# Redesigning a minibinder against DNA-3-methyladenine glycosylase II

The target is DNA-3-methyladenine glycosylase II from Parvularcula, possibly a single domain of it.

Target sequence: MASILEETGPPRWRARPSGFPGLARIIVEQQLSVASANAILARVNEATDDLSPEGFLVLGEEGPRALGLSRPKIRYIRALAEQVTSGTFDFSDLGTLPEDEASAKLEALLGVGRWTAAVYLLFCEGRRDLWPKGDVALLAAHQMAGGSFGRADLKTFDSWAEEAYAPHRGTAAHILWGKIAFERGRAPL

Starting minibinder: MTLKEITLELLRWRRQQLPIDLKEELEEIAAKGSPNPEARAKRVIEYYERVFEGTEEWIRELEQ

This is the structural model for those sequences.
Amino acid sequence: MASILEETGPPRWRARPSGFPGLARIIVEQQLSVASANAILARVNEATDDLSPEGFLVLGEEGPRALGLSRPKIRYIRALAEQVTSGTFDFSDLGTLPEDEASAKLEALLGVGRWTAAVYLLFCEGRRDLWPKGDVALLAAHQMAGGSFGRADLKTFDSWAEEAYAPHRGTAAHILWGKIAFERGRAPL
Amino acid sequence: MTLKEITLELLRWRRQQLPIDLKEELEEIAAKGSPNPEARAKRVIEYYERVFEGTEEWIRELEQ
Repeated sequence: MASILEETGPPRWRARPSGFPGLARIIVEQQLSVASANAILARVNEATDDLSPEGFLVLGEEGPRALGLSRPKIRYIRALAEQVTSGTFDFSDLGTLPEDEASAKLEALLGVGRWTAAVYLLFCEGRRDLWPKGDVALLAAHQMAGGSFGRADLKTFDSWAEEAYAPHRGTAAHILWGKIAFERGRAPL
Repeated sequence: MTLKEITLELLRWRRQQLPIDLKEELEEIAAKGSPNPEARAKRVIEYYERVFEGTEEWIRELEQ
């Protein structure tokens, strides 16, 4: 871990809003390159006053298509915005829950799996000790740093990491994400 | 170094970096001609203040 930071430097911290804007941003980022996601988010933020739920709903179903969002992501984000504006889902309820319960509550949302929930809790809520299971980039970074887990070992790696990195699992995840970004010639984040 | 010690060093670095990142983000808001630059800047400032306070608290806990 320390040798990784000597090579890559610490991650550059950017504001990550909590709540609807934070989770919606992560949904936009799903399965996109950093460059593609940032281009879409710049247009979306401008059109919706920084991803307000009301601002997103005003765009209708067709407006976000013109900004570059896929139909599934539009469906996910609109459903979330409707739940937030109606009071059916309240992000403030997460702040008092343990990591597992907070993750389960987020995973009940349309288009939010374990990875998206973990990334939200780590980046937007600043949670300290949870592991984003299923992230092949974390495994790859671990291998590049001299780890013994192979590509086929993701579940075994995740189980090992959840124990080995506790109670600082968030720190370990951030360092490994920084490693893979450095090796791929991308800025940290 | 242990992962606890590494975490503490990263948090101390974050504490130093947060005001710099805040300044850069405020400059970007001013430069881009946002429709509501004052309101946007206020939300960003409040967010960075919460993160700074949380970082300070975490540092104190690890120093115990």

Every structure here, and every effect on binding, comes from computation rather than experiment.

## 1. Position 21

For valine in place of the binder's Asp21, the model expects binding to hold. The aspartate, in the first helix, forms a salt bridge with target Arg12. Valine has no charge to offer and only grazes target Trp13 and Arg14, while binder Leu3 picks up target Met1. The bridge therefore looks dispensable. With nothing gained, the starting design remains the incumbent, the best so far and the base for the next variant.

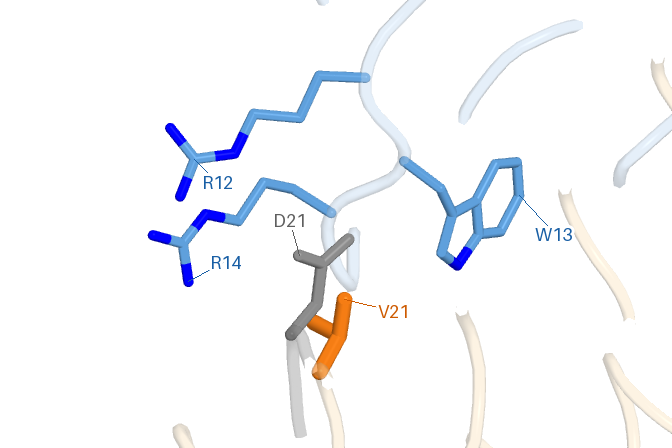
Valine in place of Asp21 near target Arg12, Trp13 and Arg14, with the old side chain gray, the new one orange and the target's residues blue. Dashes in these pictures mark polar contacts in a single prediction; the text follows the consensus of the predictions, so the two can differ.

## 2. Positions 3, 25, 28 and 43

When it comes to isoleucine in place of Leu3, tyrosine in place of Glu25, aspartate in place of Glu28 and tryptophan in place of Arg43, predicted binding gets worse.

Ile3 keeps leucine's packing against target Tyr165, His168 and Thr171 and adds Ala172, though neighboring binder Lys4 loses His168. Tyr25 and Asp28 make little or no contact. In the second helix, Trp43 rests on target Pro17 but gives up arginine's salt bridges to target Asp49 and Asp50. That lost charge pairing is a plausible cause, though the mutations cannot be judged separately.

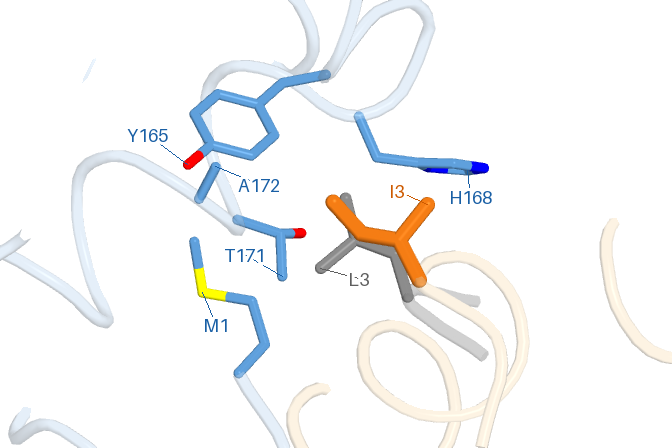
Isoleucine in place of Leu3, with target Met1, Tyr165, His168, Thr171 and Ala172.

## 3. Position 58

The variant with glutamate in place of Trp58 shows sharply reduced predicted binding. The tryptophan, late in the second helix, lies against target Arg128, and without it the model finds no convincing way to dock the binder. Glutamate might seem a natural partner for arginine, but it removes a broad packing surface and adds negative charge near the binder's own Glu57 and Glu61. Either could be the problem.

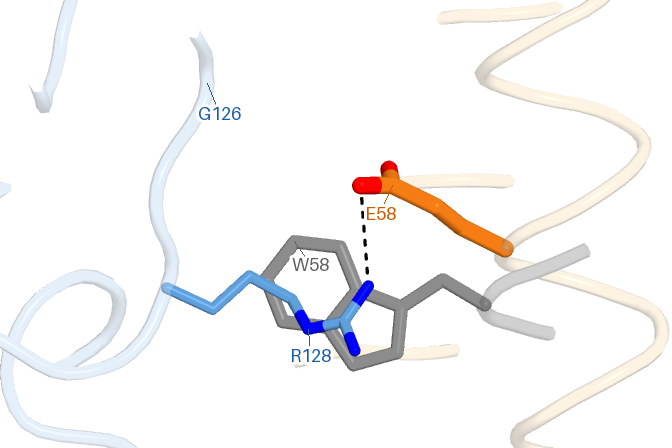
Glutamate in place of Trp58, with target Gly126 and Arg128.

## 4. Position 50

For aspartate in place of the binder's Arg50, the model expects little change in binding. The arginine, midway along the second helix, only brushes target Ser18, and the aspartate has no lasting contact. Reversing the charge seems to cost little at the fringe of the interface. The starting design is still the incumbent.

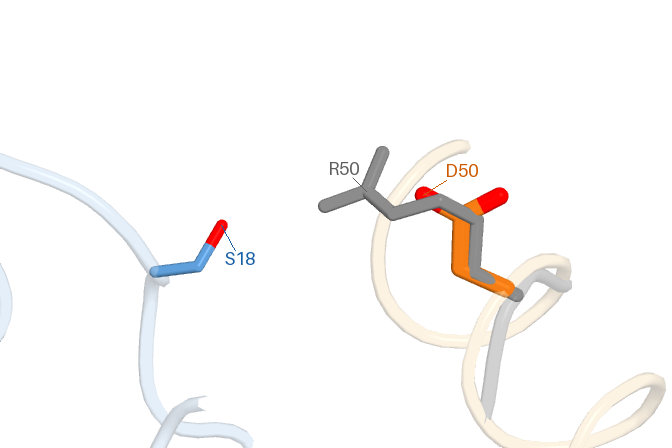
Aspartate in place of Arg50, near target Ser18.

## 5. Positions 10 and 61

With methionine in place of Leu10 and arginine in place of Glu61, predicted binding gets much worse, and no reliable pose emerges. Leu10 sits in a hydrophobic patch formed by target Leu5, Pro10 and Ile175, which the more flexible methionine may fill less well. Glu61 forms a salt bridge with target Arg128, so an arginine there would face a like charge. Either mutation could be responsible.

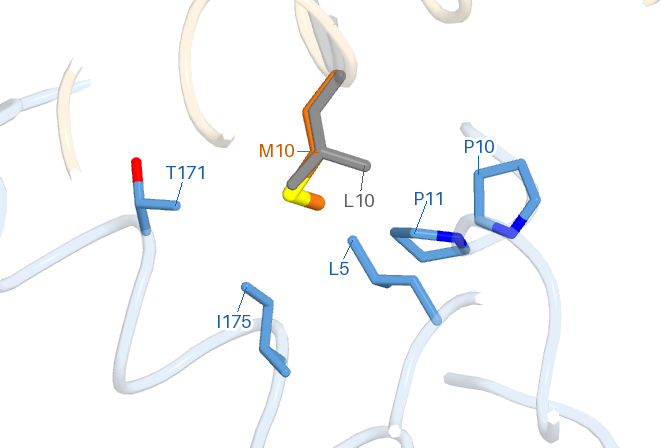
Methionine in place of Leu10, laid onto the earlier design's pose, with target Leu5, Pro10, Pro11, Thr171 and Ile175.

## 6. Positions 14, 18, 21 and 51

A variant with asparagine in place of Arg14, tyrosine in place of Leu18, isoleucine in place of Asp21 and leucine in place of Val51 shows essentially unchanged predicted binding.

The binder's Arg14 packs against target Trp13. Asparagine keeps that contact, adds target Arg12, and hydrogen-bonds to the backbone of target Pro11 and Trp13. Ile21 trades the salt bridge with Arg12 for packing. Where the old side chains had no steady partner, Tyr18 skims target Trp13 and Leu51 reaches target Ala15. Extra contacts do not guarantee a better prediction, and the incumbent stays.

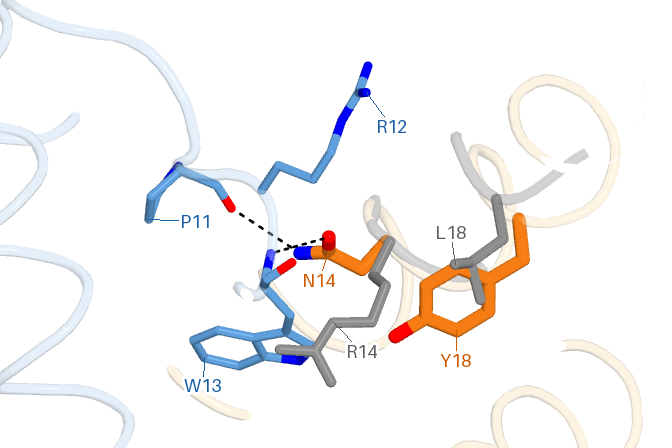
Asparagine in place of Arg14 and tyrosine in place of Leu18, with target Pro11, Arg12 and Trp13.

## 7. Position 50

For lysine in place of Arg50, the model expects binding to rise substantially. Like arginine, lysine merely grazes target Ser18. The differences lie elsewhere: binder Arg14 gains hydrogen bonds to the backbone of target Trp13 and Arg14, while binder Tyr47 loses its bond to the backbone of target Arg16. The binder may settle a little differently, but the contacts at position 50 do not explain so large a gain. This variant becomes the incumbent.

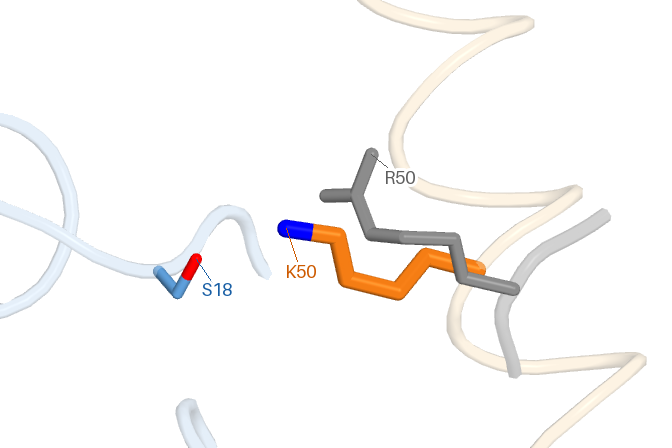
Lysine in place of Arg50, near target Ser18.

## 8. Positions 11, 36, 40 and 61

When it comes to methionine in place of Leu11, glycine in place of Asn36, leucine in place of Arg40 and histidine in place of Glu61, predicted binding gets far worse. The model cannot place the binder with confidence.

In the incumbent, Leu11 packs against target Trp13, and Asn36, in the loop between the helices, lightly touches target Asp49. Arg40 pairs with target Asp50, and Glu61 with target Arg128. Removing charge pairs at both ends of the second helix is a likely culprit, although glycine could also loosen the loop.

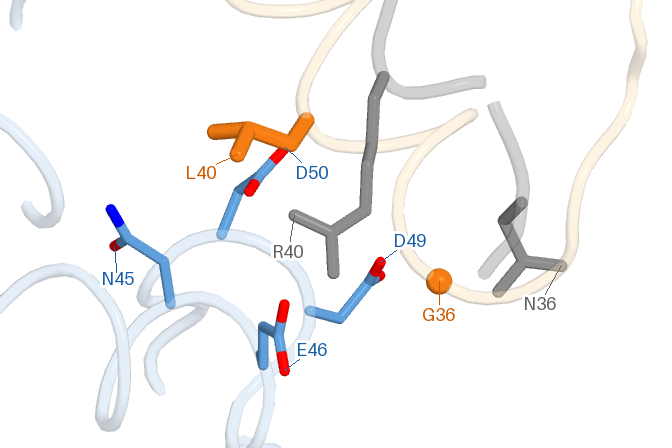
Leucine in place of Arg40 and glycine in place of Asn36, laid onto the earlier design's pose, with target Asn45, Glu46, Asp49 and Asp50.

## 9. Positions 3 and 4

The variant with tyrosine in place of both Leu3 and Lys4 shows greatly reduced predicted binding. In the incumbent, Leu3 nestles against target Met1, Tyr165 and His168, and Lys4 also leans on His168. The variant docks differently: Tyr3 hydrogen-bonds to target His142 and Tyr165 and packs against them and Ala145, while Tyr4 finds no stable partner. The rings may be too bulky for the original fit at the start of the helix.

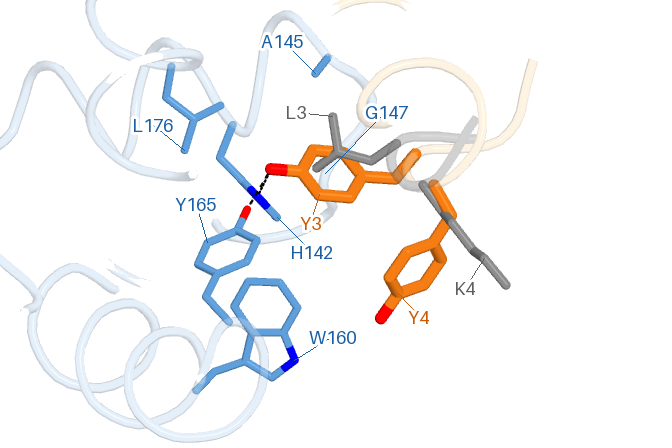
Tyrosine in place of Leu3 and Lys4, with the old binder laid onto the new pose, among target His142, Ala145, Gly147, Trp160, Tyr165 and Leu176.

## 10. Position 57

For histidine in place of Glu57, the model expects binding to stay about level. The glutamate has only a glancing contact with target Arg128, and histidine has no steady one. Contacts along the target's Pro11 to Arg14 loop reshuffle, with both gains and losses. Position 57 appears peripheral, and the incumbent keeps its glutamate.

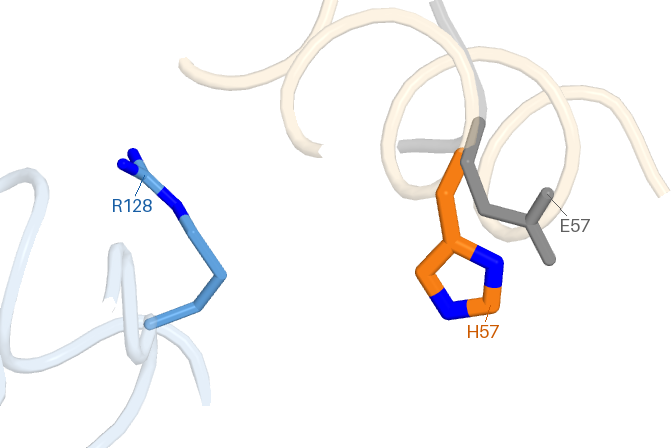
Histidine in place of Glu57, near target Arg128.

## 11. Positions 10 and 48

With isoleucine in place of Leu10 and glutamate in place of Tyr48, predicted binding gets much worse. Ile10 keeps target Pro11 and Ile175 and gains target Trp13, but lets go of Leu5 and Pro10. Glu48 loses the tyrosine's packing against target Ala15, and binder Glu24 loses its salt bridge to target Arg14. Isoleucine branches closer to the backbone than leucine and may fit the patch poorly, but the missing ring at 48 could matter as much.

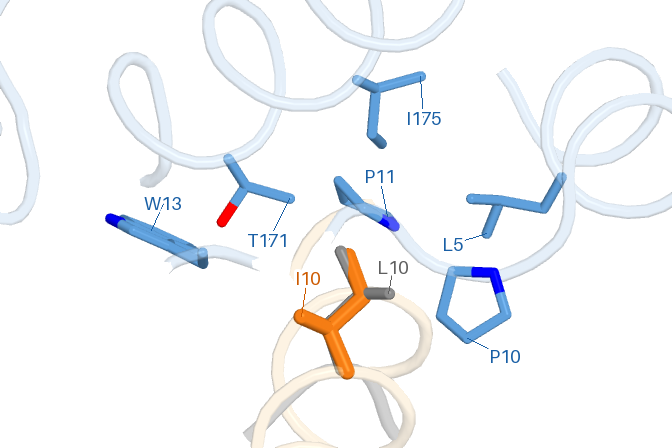
Isoleucine in place of Leu10, with target Leu5, Pro10, Pro11, Trp13, Thr171 and Ile175.

## 12. Positions 34, 40, 43 and 48

A variant with glutamine in place of Ser34, tyrosine in place of Arg40, glutamine in place of Arg43 and leucine in place of Tyr48 shows a steep drop in predicted binding. No dependable complex is found.

Ser34, in the binder's loop, only skims target Glu46. The other mutations remove the positive charges facing target Asp49 and Asp50, along with the ring on target Ala15. Neutral side chains cannot form those salt bridges, which probably contributes, though no mutation is tested alone.

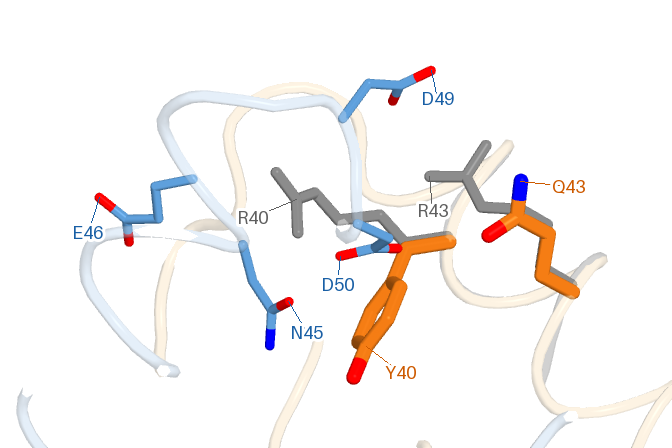
Tyrosine in place of Arg40 and glutamine in place of Arg43, laid onto the earlier design's pose, with target Asn45, Glu46, Asp49 and Asp50.

## 13. Positions 44 and 48

For alanine in place of Val44 and lysine in place of Tyr48, the model expects binding to fall a long way. Neither residue at 44 makes steady contact with the target, and Lys48 drops the packing against target Ala15. Binder Tyr47 gains hydrogen bonds to the backbone of target Ala15 and Arg16, but binder Arg14 loses its bonds to the target backbone, and Glu24 its salt bridge.

Every replacement of Tyr48 has now come with a large predicted loss, suggesting that the ring helps seat this loop. Shrinking Val44 might also disturb the binder's own packing.

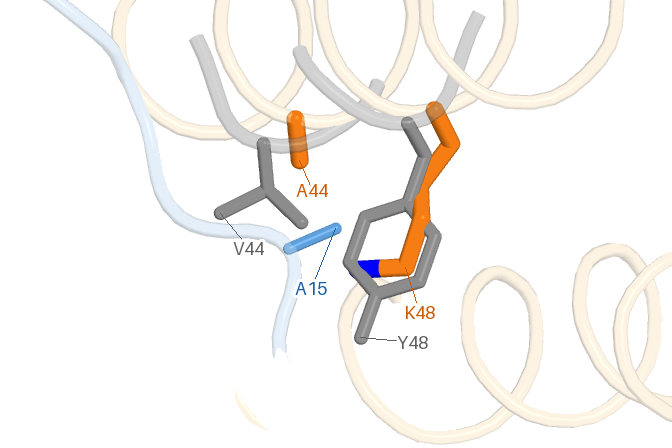
Lysine in place of Tyr48 and alanine in place of Val44, near target Ala15.

## 14. Positions 14 and 47

When it comes to aspartate in place of Arg14 and phenylalanine in place of Tyr47, predicted binding gets far worse. The binder adopts another pose. Its Asp14 lies against target Ile175, without arginine's packing on target Trp13 or its backbone hydrogen bonds. Tyr47 covered target Ala15, Arg16 and Pro17, whereas Phe47 meets target Arg14, Ala15, Phe123 and Gly126.

Asparagine at 14 was tolerated in variant 6, so arginine itself seems optional. Both can donate side-chain hydrogen bonds to the target backbone, which charged aspartate cannot. That may explain the loss, though phenylalanine could share the blame.

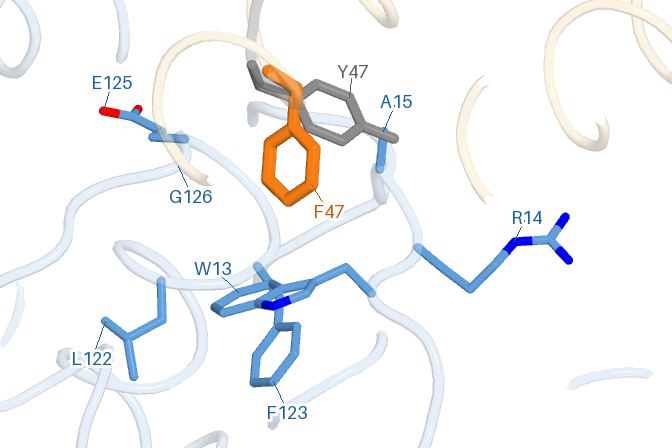
Phenylalanine in place of Tyr47, with the old binder laid onto the new pose, among target Trp13, Arg14, Ala15, Leu122, Phe123, Glu125 and Gly126.

## 15. Positions 47 and 58

The variant with threonine in place of Tyr47 and glutamine in place of Trp58 shows improved predicted binding. Though much smaller, Thr47 still packs against target Ala15, Arg16 and Pro17. Gln58 gives up target Trp13 but stays on Arg128 and adds a hydrogen bond to the backbone of target Gly126. Binder Trp13 and Gln17 also gain packing on target Arg12.

Neither ring is indispensable, then. Glutamine is neutral and can donate a hydrogen bond, which may be why it suits position 58 where glutamate did not. The credit belongs to the pair, and both mutations enter the new incumbent.

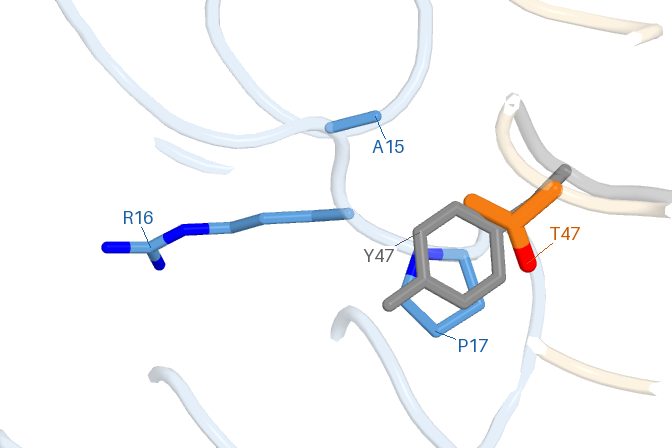
Threonine in place of Tyr47, with target Ala15, Arg16 and Pro17.

## 16. Positions 6, 7, 17 and 51

For methionine in place of Ile6, serine in place of Thr7, tyrosine in place of Gln17 and alanine in place of Val51, the model expects binding to rise.

Met6 keeps target Met1 and Ala2, and its longer chain reaches Leu5 and Ile175. Ser7 retains the hydrogen bond to target Thr171 and adds another to His168. Tyr17 still packs against target Arg12 and now bonds to the backbone of target Trp13. Ala51 largely withdraws from target Ala15, and binder Leu3 and Trp13 shed some packing. Fuller hydrophobic coverage and the new hydrogen bonds plausibly outweigh these losses. All four mutations are kept, with their individual shares unknown.

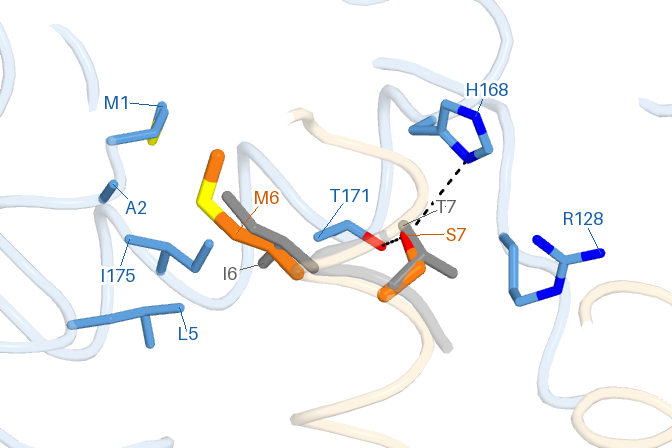
Methionine in place of Ile6 and serine in place of Thr7, with target Met1, Ala2, Leu5, Arg128, His168, Thr171 and Ile175.

## What the target asks of a binder

The best design overall is variant 16, which carries Met6, Ser7, Tyr17, Thr47, Lys50, Ala51 and Gln58. Its interface is modelled with confidence, and it is predicted to bind far better than the starting design.

Final minibinder: MTLKEMSLELLRWRRQYLPIDLKEELEEIAAKGSPNPEARAKRVIETYEKAFEGTEEQIRELEQ

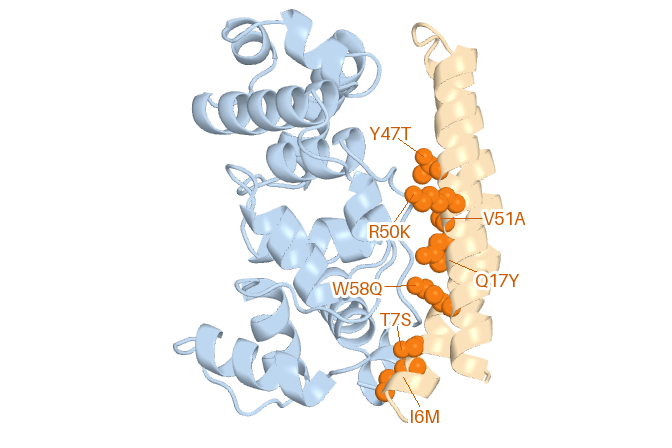
The final complex, with the target pale blue, the binder pale orange and the side chains that differ from the start as orange spheres.

On the first helix, the predictions favor nonaromatic hydrophobic side chains at binder positions 3, 6 and 10. Leucine, methionine and leucine there cover the surface around target Met1, Leu5, Pro10, Tyr165 and Ile175. A small hydroxyl-bearing residue at 7 suits target His168 and Thr171.

The target loop from Arg12 to Ser18 offers both packing and exposed backbone. Here the predictions favor hydrogen-bond donors at binder positions 14 and 17, Tyr48 against Ala15, and Thr47 alongside. Lysine at 50 gives the largest predicted gain, though its hydrogen bond to Ser18 is seen only in the final model. Positions 21 and 57 look tolerant.

On the second helix, the predictions favor matched charges: binder Arg40 and Arg43 opposite target Asp49 and Asp50, and binder Glu61 opposite target Arg128, with neutral glutamine at 58.

The clearest thing to avoid is glutamate at 58, which on its own causes a large predicted loss. The predictions also disfavor removing those charge pairs, replacing Leu10 or Tyr48, putting tyrosines at 3 and 4, or pairing Asp14 with Phe47, although each of these warnings rests on variants with more than one mutation.